# Mutating a minibinder against a DUF559 domain-containing protein

The target is a DUF559 domain-containing protein from the Terrabacteria group.

Target sequence: MTPQERQLWYCYLSKHRLHWQRQRVISGFIVDFYCHAAKLVIEIDGKQHYTEQGIAYDTERTQVLQGYGLKVLRYTNQQLECNFQEVCWDIEKNLL

Starting binder sequence: SRKAKLQKEARRGRADINHTIKQIKQTKKRIKRLKRQIAAGEGDRAELKRRLKRAKRRLRFLKNLLAKLIPIFKKLKRKIAAQ

In silico complex, binder last:
């Protein structure tokens, strides 16, 4: 786990009213966070510029997870470092 | 059992603290290296100063994270001791 993943877990998800799992395996993918009650996956991406190859992989991964009826939210390390509360609000918005 | 679940979470908590401490040490070393490069006039001064700012921000972030993890871990240890 990265420090940003630890931040999100310990400061928000582990205290959340809904049950969250970290590093859950779904269809051969290890997802960063999963909430079964909401069918919601959270993915934290490293800080980098998107390449065409990286974008295609993330898109394919997202499409597979969506095929299982899962919603996928994706945040950068910079968003967690600089805009943590806004990330938490966006997660809550998608749980409604 | 409840005690077994708490003990598993405590082991994860200790590992997360240890990883965070390790990352703080690595970031401090990176800051020292960048400061030496800037003082020596090596490479692009503006780029090195940007990297130094990012490393200092990362160090502050990691120290703040560690400060939050420690009391959570201590509370968990107290819960286990009460079982």
């Amino acid at each position: 786990m990265t420090p940003q993943e630890r931040q999100l877990w310990y400061c928000y998800l582990s205290k959340h009213r809904l049950h969250w799992q970290r590093q859950r395996v779904i269809s051969g993918f290890i997802v960063d966070f999963y909430c079964h009650a909401a069918k919601l996956v959270i993915e934290i991406d490293g800080k980098q510029h998107y390449t065409e190859q990286g974008i295609a992989y993330d898109t394919e991964r997202t499409q597979v997870l969506q095929g299982y009826g899962l919603k996928v939210l994706r945040y950068t390390n910079q968003q967690l470092e600089c805009n943590f509360q806004e990330v938490c609000w966006d997660i809550e918005k998608n749980l409604l | 059992s409840r005690k077994a679940k708490l003990q598993k979470e405590a082991r994860r908590g200790r590992a997360d603290i240890n990883h965070t401490i390790k990352q703080i040490k690595q970031t401090k070393k990176r800051i020292k290296r960048l400061k030496r490069q800037i003082a020596a006039g090596e490479g692009d001064r503006a780029e090195l100063k940007r990297r130094l700012k990012r490393a200092k921000r990362r160090l502050r972030f990691l120290k703040n994270l560690l400060a939050k993890l420690i009391p959570i871990f201590k509370k968990l240890k107290r819960k286990i001791a009460a079982q």

None of these binders has been made or tested, so every structure and every effect on binding is a prediction.

## Round 1: L to V at position 65

Changing L to V at position 65, in the binder's second helix, is expected to hurt badly. L65 rests against P3, R6 and Q7 on a target helix, whereas the valine variant cannot be placed on the target with confidence. Valine is also hydrophobic, but it is shorter and branches next to the backbone, so it probably cannot fill the same space. The starting sequence remains the working design.

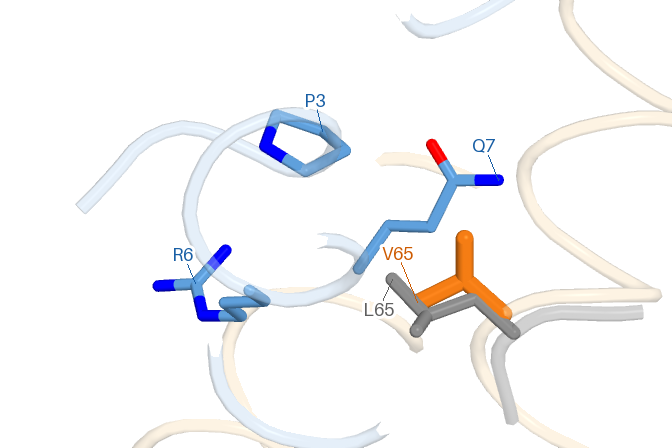
L to V at position 65 beside target P3, R6 and Q7, with the old side chain in gray, the new one in orange and target residues in blue. Only one of the repeated predictions is pictured each time, with dashes for its possible hydrogen bonds; the text goes by what most predictions agree on, which may be fewer bonds.

## Round 2: F to Y at position 61

With F to Y at position 61, one turn earlier in that helix, the design is predicted to bind better. The ring keeps its contacts with target P3, Q4, Q7 and E81, and the tyrosine adds a hydrogen bond to Q7. Binder H19 and Q23 also gain hydrogen bonds to target R6, so the benefit may come from either site. Y61 enters the working design.

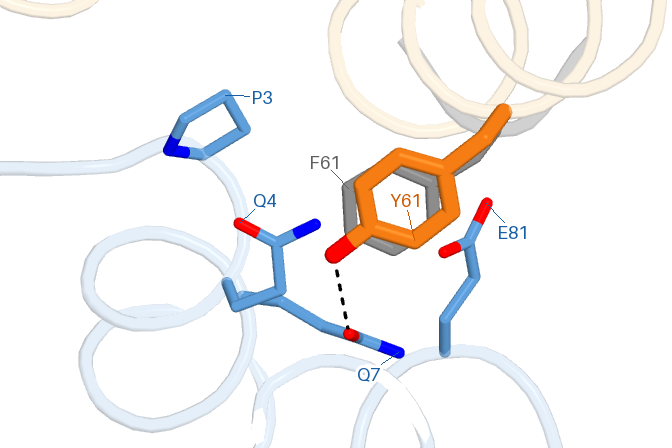
F to Y at position 61, with target P3, Q4, Q7 and E81.

## Round 3: L to W at position 65

The mutation L to W at position 65 is far inferior by the score. Leucine's fit against target P3, R6 and Q7 gives way to a complex with no reliable arrangement. Tryptophan is probably too bulky here, which together with the valine result suggests a site that selects for shape. L65 stays.

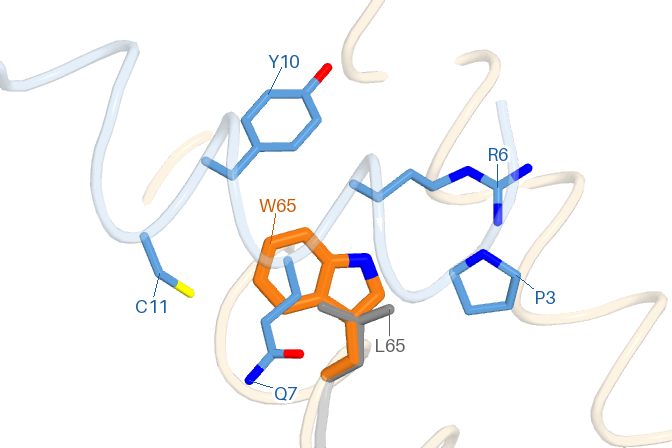
L to W at position 65, laid onto the earlier design's pose, with target P3, R6, Q7, Y10 and C11.

## Round 4: R to W at position 58

Next comes R to W at position 58 in the second helix, and the variant is predicted to bind much worse. R58 only grazes target P3, yet replacing it leaves the binder's placement uncertain. So faint a contact does not explain the loss, though a rigid double ring may not fit where a flexible arginine does. The working design keeps R58.

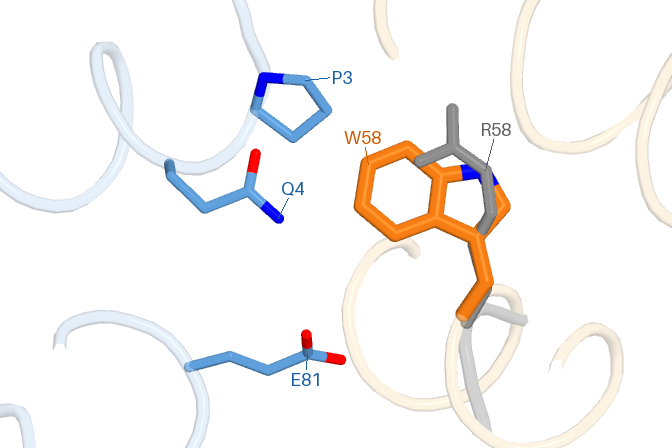
R to W at position 58, laid onto the earlier design's pose, with target P3, Q4 and E81.

## Round 5: D to S at position 16

In the binder's first helix, D to S at position 16 is expected to hurt severely. D16 lies against target R6 and Y10, forms salt bridges with R6 and R22, and hydrogen bonds to Y10. With serine, no convincing complex emerges. A shorter, neutral side chain presumably cannot hold the two arginines as a carboxylate does, and the mutation is dropped.

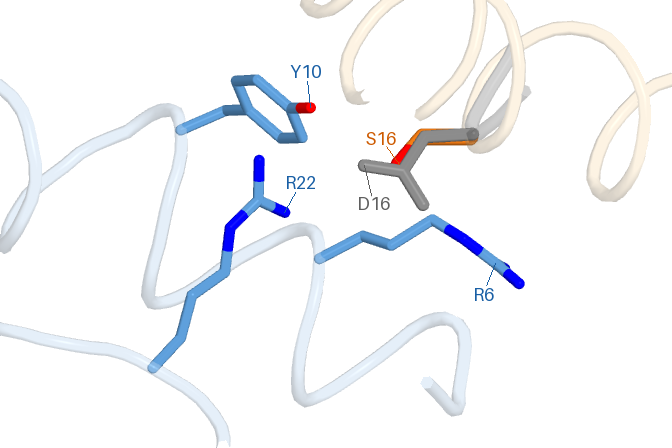
D to S at position 16, overlaid on the earlier design's pose, with target R6, Y10 and R22.

## Round 6: I to D at position 72

A design carrying I to D at position 72 is predicted to bind far worse. I72, on the second helix, sits against target Y10, while the aspartate variant finds no dependable binding position. The likely cost is trading a nonpolar surface beside the aromatic ring for a charge that prefers water. I72 is retained.

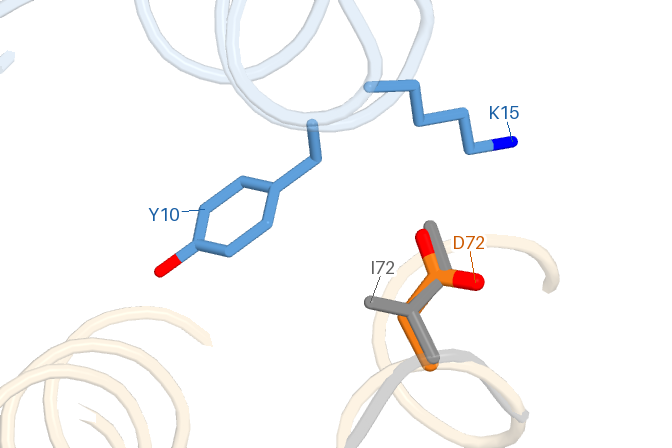
I to D at position 72, overlaid on the earlier design's pose, with target Y10 and K15.

## Round 7: T to Y at position 20

By the score, T to Y at position 20 is greatly inferior. T20, on the first helix, makes only glancing contact with target R6, and the tyrosine variant cannot be positioned reliably. Crowding is a plausible cause, since a residue that contributes little may still have no room to grow. The working design is unchanged.

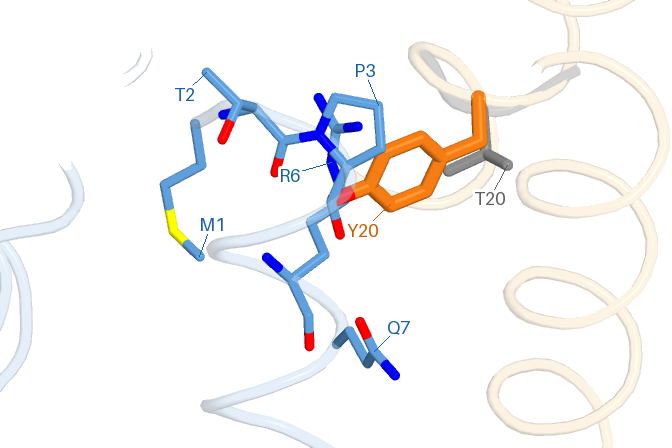
T to Y at position 20, laid onto the earlier design's pose, with target M1, T2, P3, R6 and Q7.

## Round 8: Positions 19, 23 and 61

This round combines H to K at position 19, Q to D at position 23 and Y to F at position 61, and the result is superior by the score. On the first helix, H19 leans on target R6 and hydrogen bonds to it, while K19 merely brushes target M1 and R6. Position 23 exchanges a contact with target P3 and a hydrogen bond to R6 for a salt bridge with R6. F61 keeps the ring contacts but gives up the hydrogen bond to target Q7.

Target R6 also gains a hydrogen bond from binder T20 and loses its salt bridge with binder D16. Giving that arginine an acidic partner of its own may be the advantage, but no single mutation can be credited. All three are carried forward.

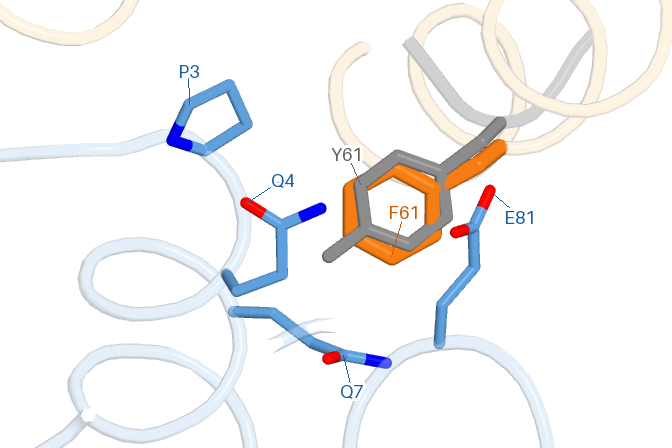
Y to F at position 61, with target P3, Q4, Q7 and E81.

## Round 9: G to M at position 13

Changing G to M at position 13, in the first helix, is expected to help. Glycine hardly reaches target Y10, whereas methionine lies against it and adds a hydrogen bond involving the backbone. Binder I72 also picks up a contact with target K15. The flexible, nonpolar side chain probably covers more of the tyrosine ring, and methionine generally favors a helix more than glycine does. M13 joins the working design.

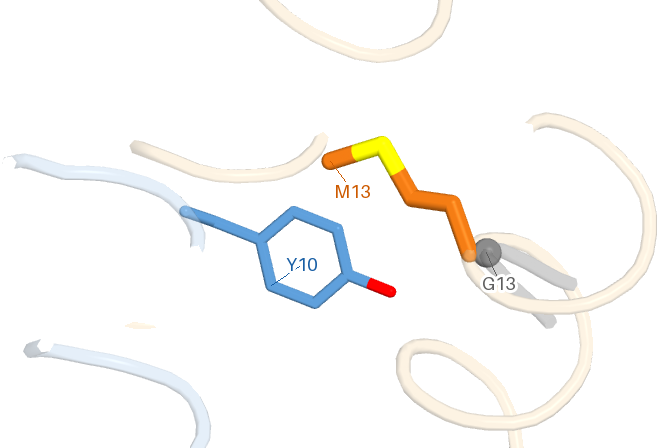
G to M at position 13, with target Y10.

## Round 10: F to Y at position 61

Applied to the current working design, F to Y at position 61 leaves predicted binding about the same. The ring again meets target P3, Q4, Q7 and E81, the hydrogen bond to Q7 returns, and binder E9 gains one to target W9. The contrast with round 2 suggests that a mutation's value depends on the surrounding sequence, and that extra hydrogen bonds need not bring a net gain. F61 stays.

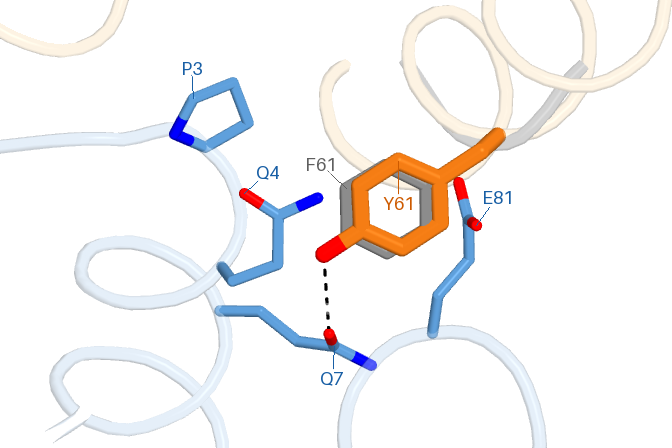
F to Y at position 61, beside target P3, Q4, Q7 and E81.

## Round 11: L to W at position 65

The mutation L to W at position 65 is tried on the updated sequence, and the variant is predicted to bind much worse. As in round 3, replacing the leucine that meets target P3, R6 and Q7 leaves no trustworthy complex. The intervening mutations seem to have opened no room for tryptophan, so L65 remains.

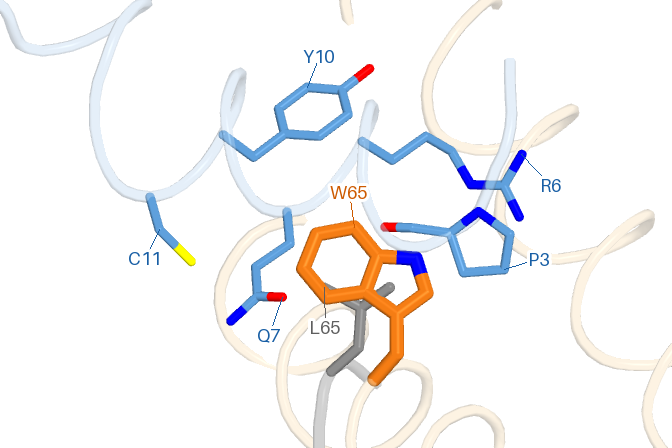
L to W at position 65, with target P3, R6, Q7, Y10 and C11.

## Round 12: M to V at position 13

Changing M to V at position 13 is expected to hurt a great deal. Valine still touches target Y10, but the backbone hydrogen bond disappears, as does the contact between binder I72 and target K15. A short side chain that branches near the backbone may seat the helix differently against the ring. The working design keeps M13.

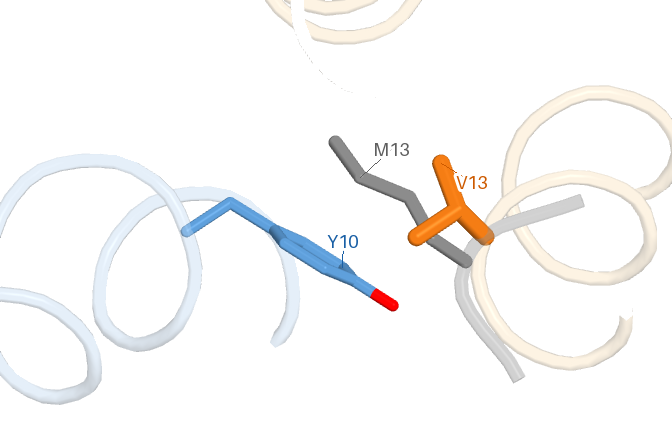
M to V at position 13, with target Y10.

## Round 13: Positions 19, 61 and 72

Together, K to T at position 19, F to S at position 61 and I to V at position 72 are far inferior by the score. Position 19 is marginal before and after, with threonine just skimming target R6. S61 loses the ring's contacts with target P3, Q4 and Q7 and scarcely reaches E81. Where I72 meets target Y10 and K15, V72 has no lasting contact. Lost packing at two places on the second helix is the likely cause, although the effects cannot be separated. None of the mutations is kept.

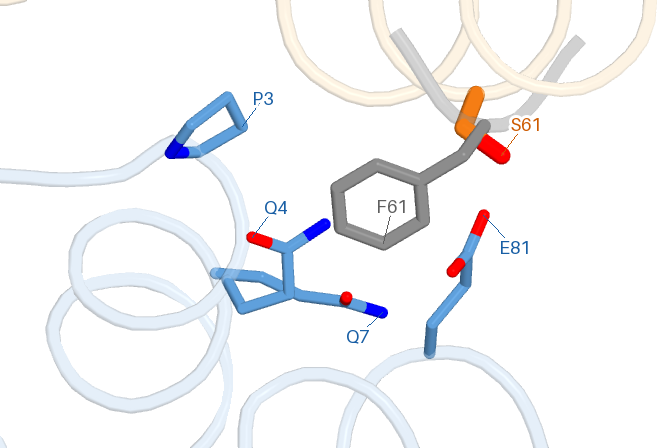
F to S at position 61, with target P3, Q4, Q7 and E81.

## Round 14: Positions 9, 13 and 16

With E to W at position 9, M to T at position 13 and D to V at position 16, the binder is predicted to bind far worse. In the working design, E9 and D16 form salt bridges with target R22, while M13 and D16 both touch and hydrogen bond to target Y10. The variant has no well-defined place on the target. Removing both acidic partners of that arginine is plausibly costly, but any of the mutations could contribute, and all are discarded.

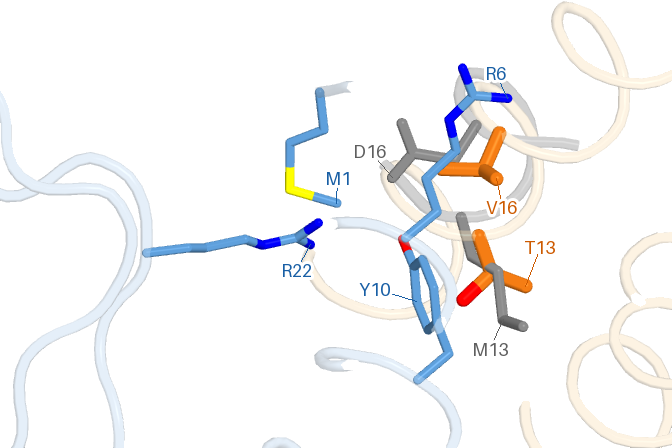
D to V at position 16 and M to T at position 13, laid onto the earlier design's pose, with target M1, R6, Y10 and R22.

## Round 15: Positions 12, 16 and 72

The combination of R to I at position 12, D to P at position 16 and I to E at position 72 is expected to hurt greatly. Binder R12, on the first helix, lies against target R22 despite their like charges, while I12 only brushes target Y10. P16 still touches target R6 and Y10 but lacks aspartate's hydrogen bond and salt bridge, and binder E9 loses its bridge to target R22 as well. E72 replaces packing against target Y10 and K15 with a salt bridge to K15.

Removing a repulsion and adding an ion pair apparently cannot offset these losses, and proline may also distort the helix. The working design takes none of the three.

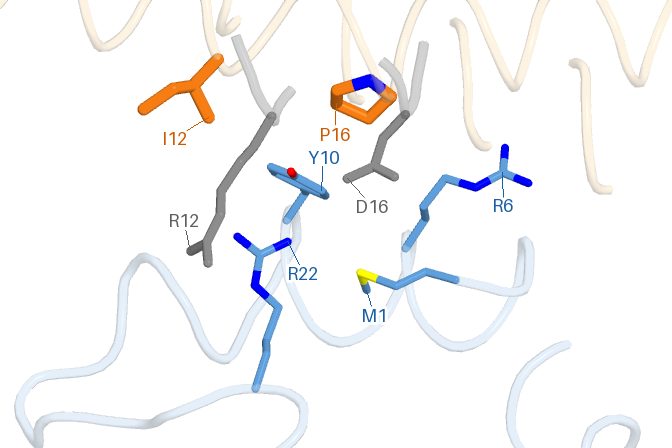
D to P at position 16 and R to I at position 12, with target M1, R6, Y10 and R22.

## Round 16: F to W at position 61

By the score, F to W at position 61 is roughly level with the working design. Tryptophan meets the same target residues, P3, Q4, Q7 and E81, and binder D16 gains a backbone hydrogen bond to target R6. This position appears to accept aromatic rings of different sizes. With no clear gain, F61 is retained.

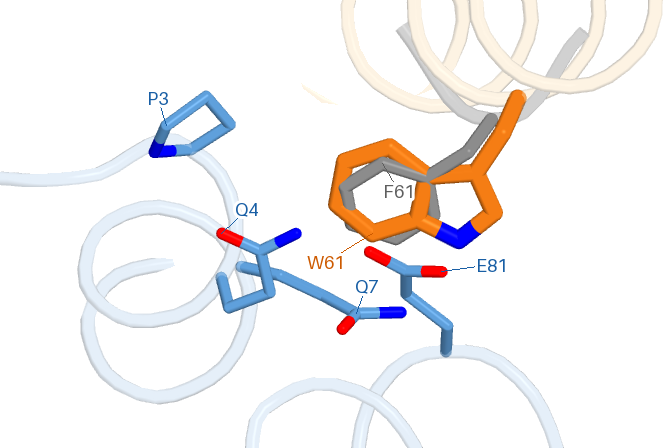
F to W at position 61, with target P3, Q4, Q7 and E81.

## Round 17: K to G at position 19

The mutation K to G at position 19 is expected to make little difference. Lysine only skims target M1 and R6, glycine keeps a faint contact with R6, and binder D16 regains its salt bridge to that arginine. The lysine side chain therefore seems to add little at the interface. The mutation is not adopted.

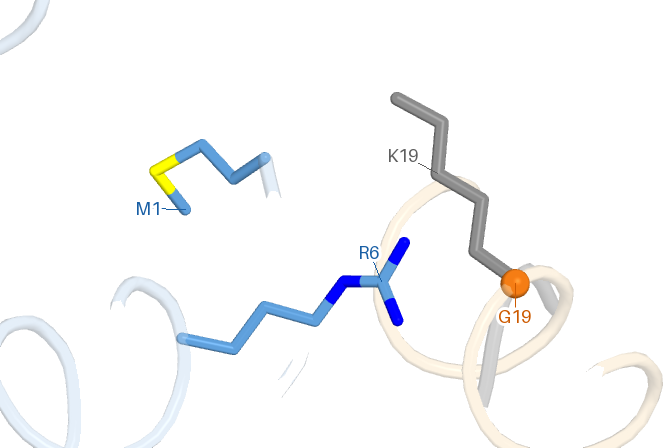
K to G at position 19, with target M1 and R6.

## The final design

The best design overall is the one from round 9, which is predicted to bind far better than the start. It carries G to M at position 13, H to K at position 19 and Q to D at position 23.

Final binder sequence: SRKAKLQKEARRMRADINKTIKDIKQTKKRIKRLKRQIAAGEGDRAELKRRLKRAKRRLRFLKNLLAKLIPIFKKLKRKIAAQ

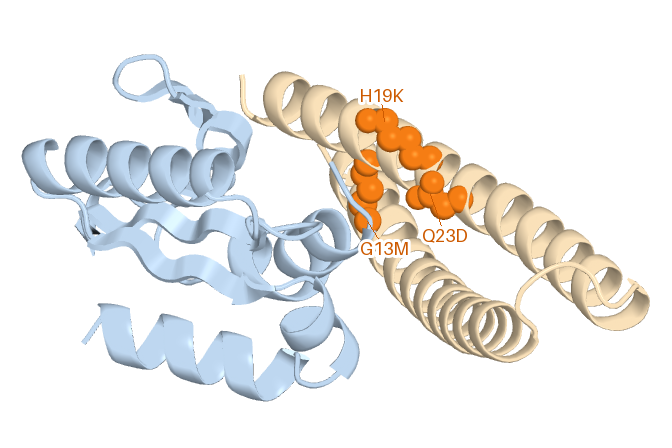
The whole final complex, with the target in pale blue, the binder in pale orange and the side chains that differ from the start as orange spheres.

## What this target wants from a binder

On the binder's first helix, the predictions favor acidic side chains facing the target's arginines. Binder E9 and D16 pair with target R22, while binder D23, supported by T20, engages target R6. The evidence is strongest for D16, the only one of these acids changed alone. Around target Y10, the favored arrangement combines a hydrogen bond from binder D16 with nonpolar cover from M13, L69 and I72.

On the second helix, the predictions favor leucine at position 65 and an aromatic ring at position 61, where F, Y and W all serve. Both lie against the target helix bearing P3 and Q7. Binder L62 and K68 add contacts with target P3 and C11 respectively, though neither is varied here.

The changes predicted to be worth avoiding are valine or tryptophan at position 65, valine at 13, aspartate at 72 and loss of the acid at 16. Light contact is no guarantee of freedom either: position 19 tolerates glycine, but tyrosine at 20 and tryptophan at 58 are each expected to hurt badly.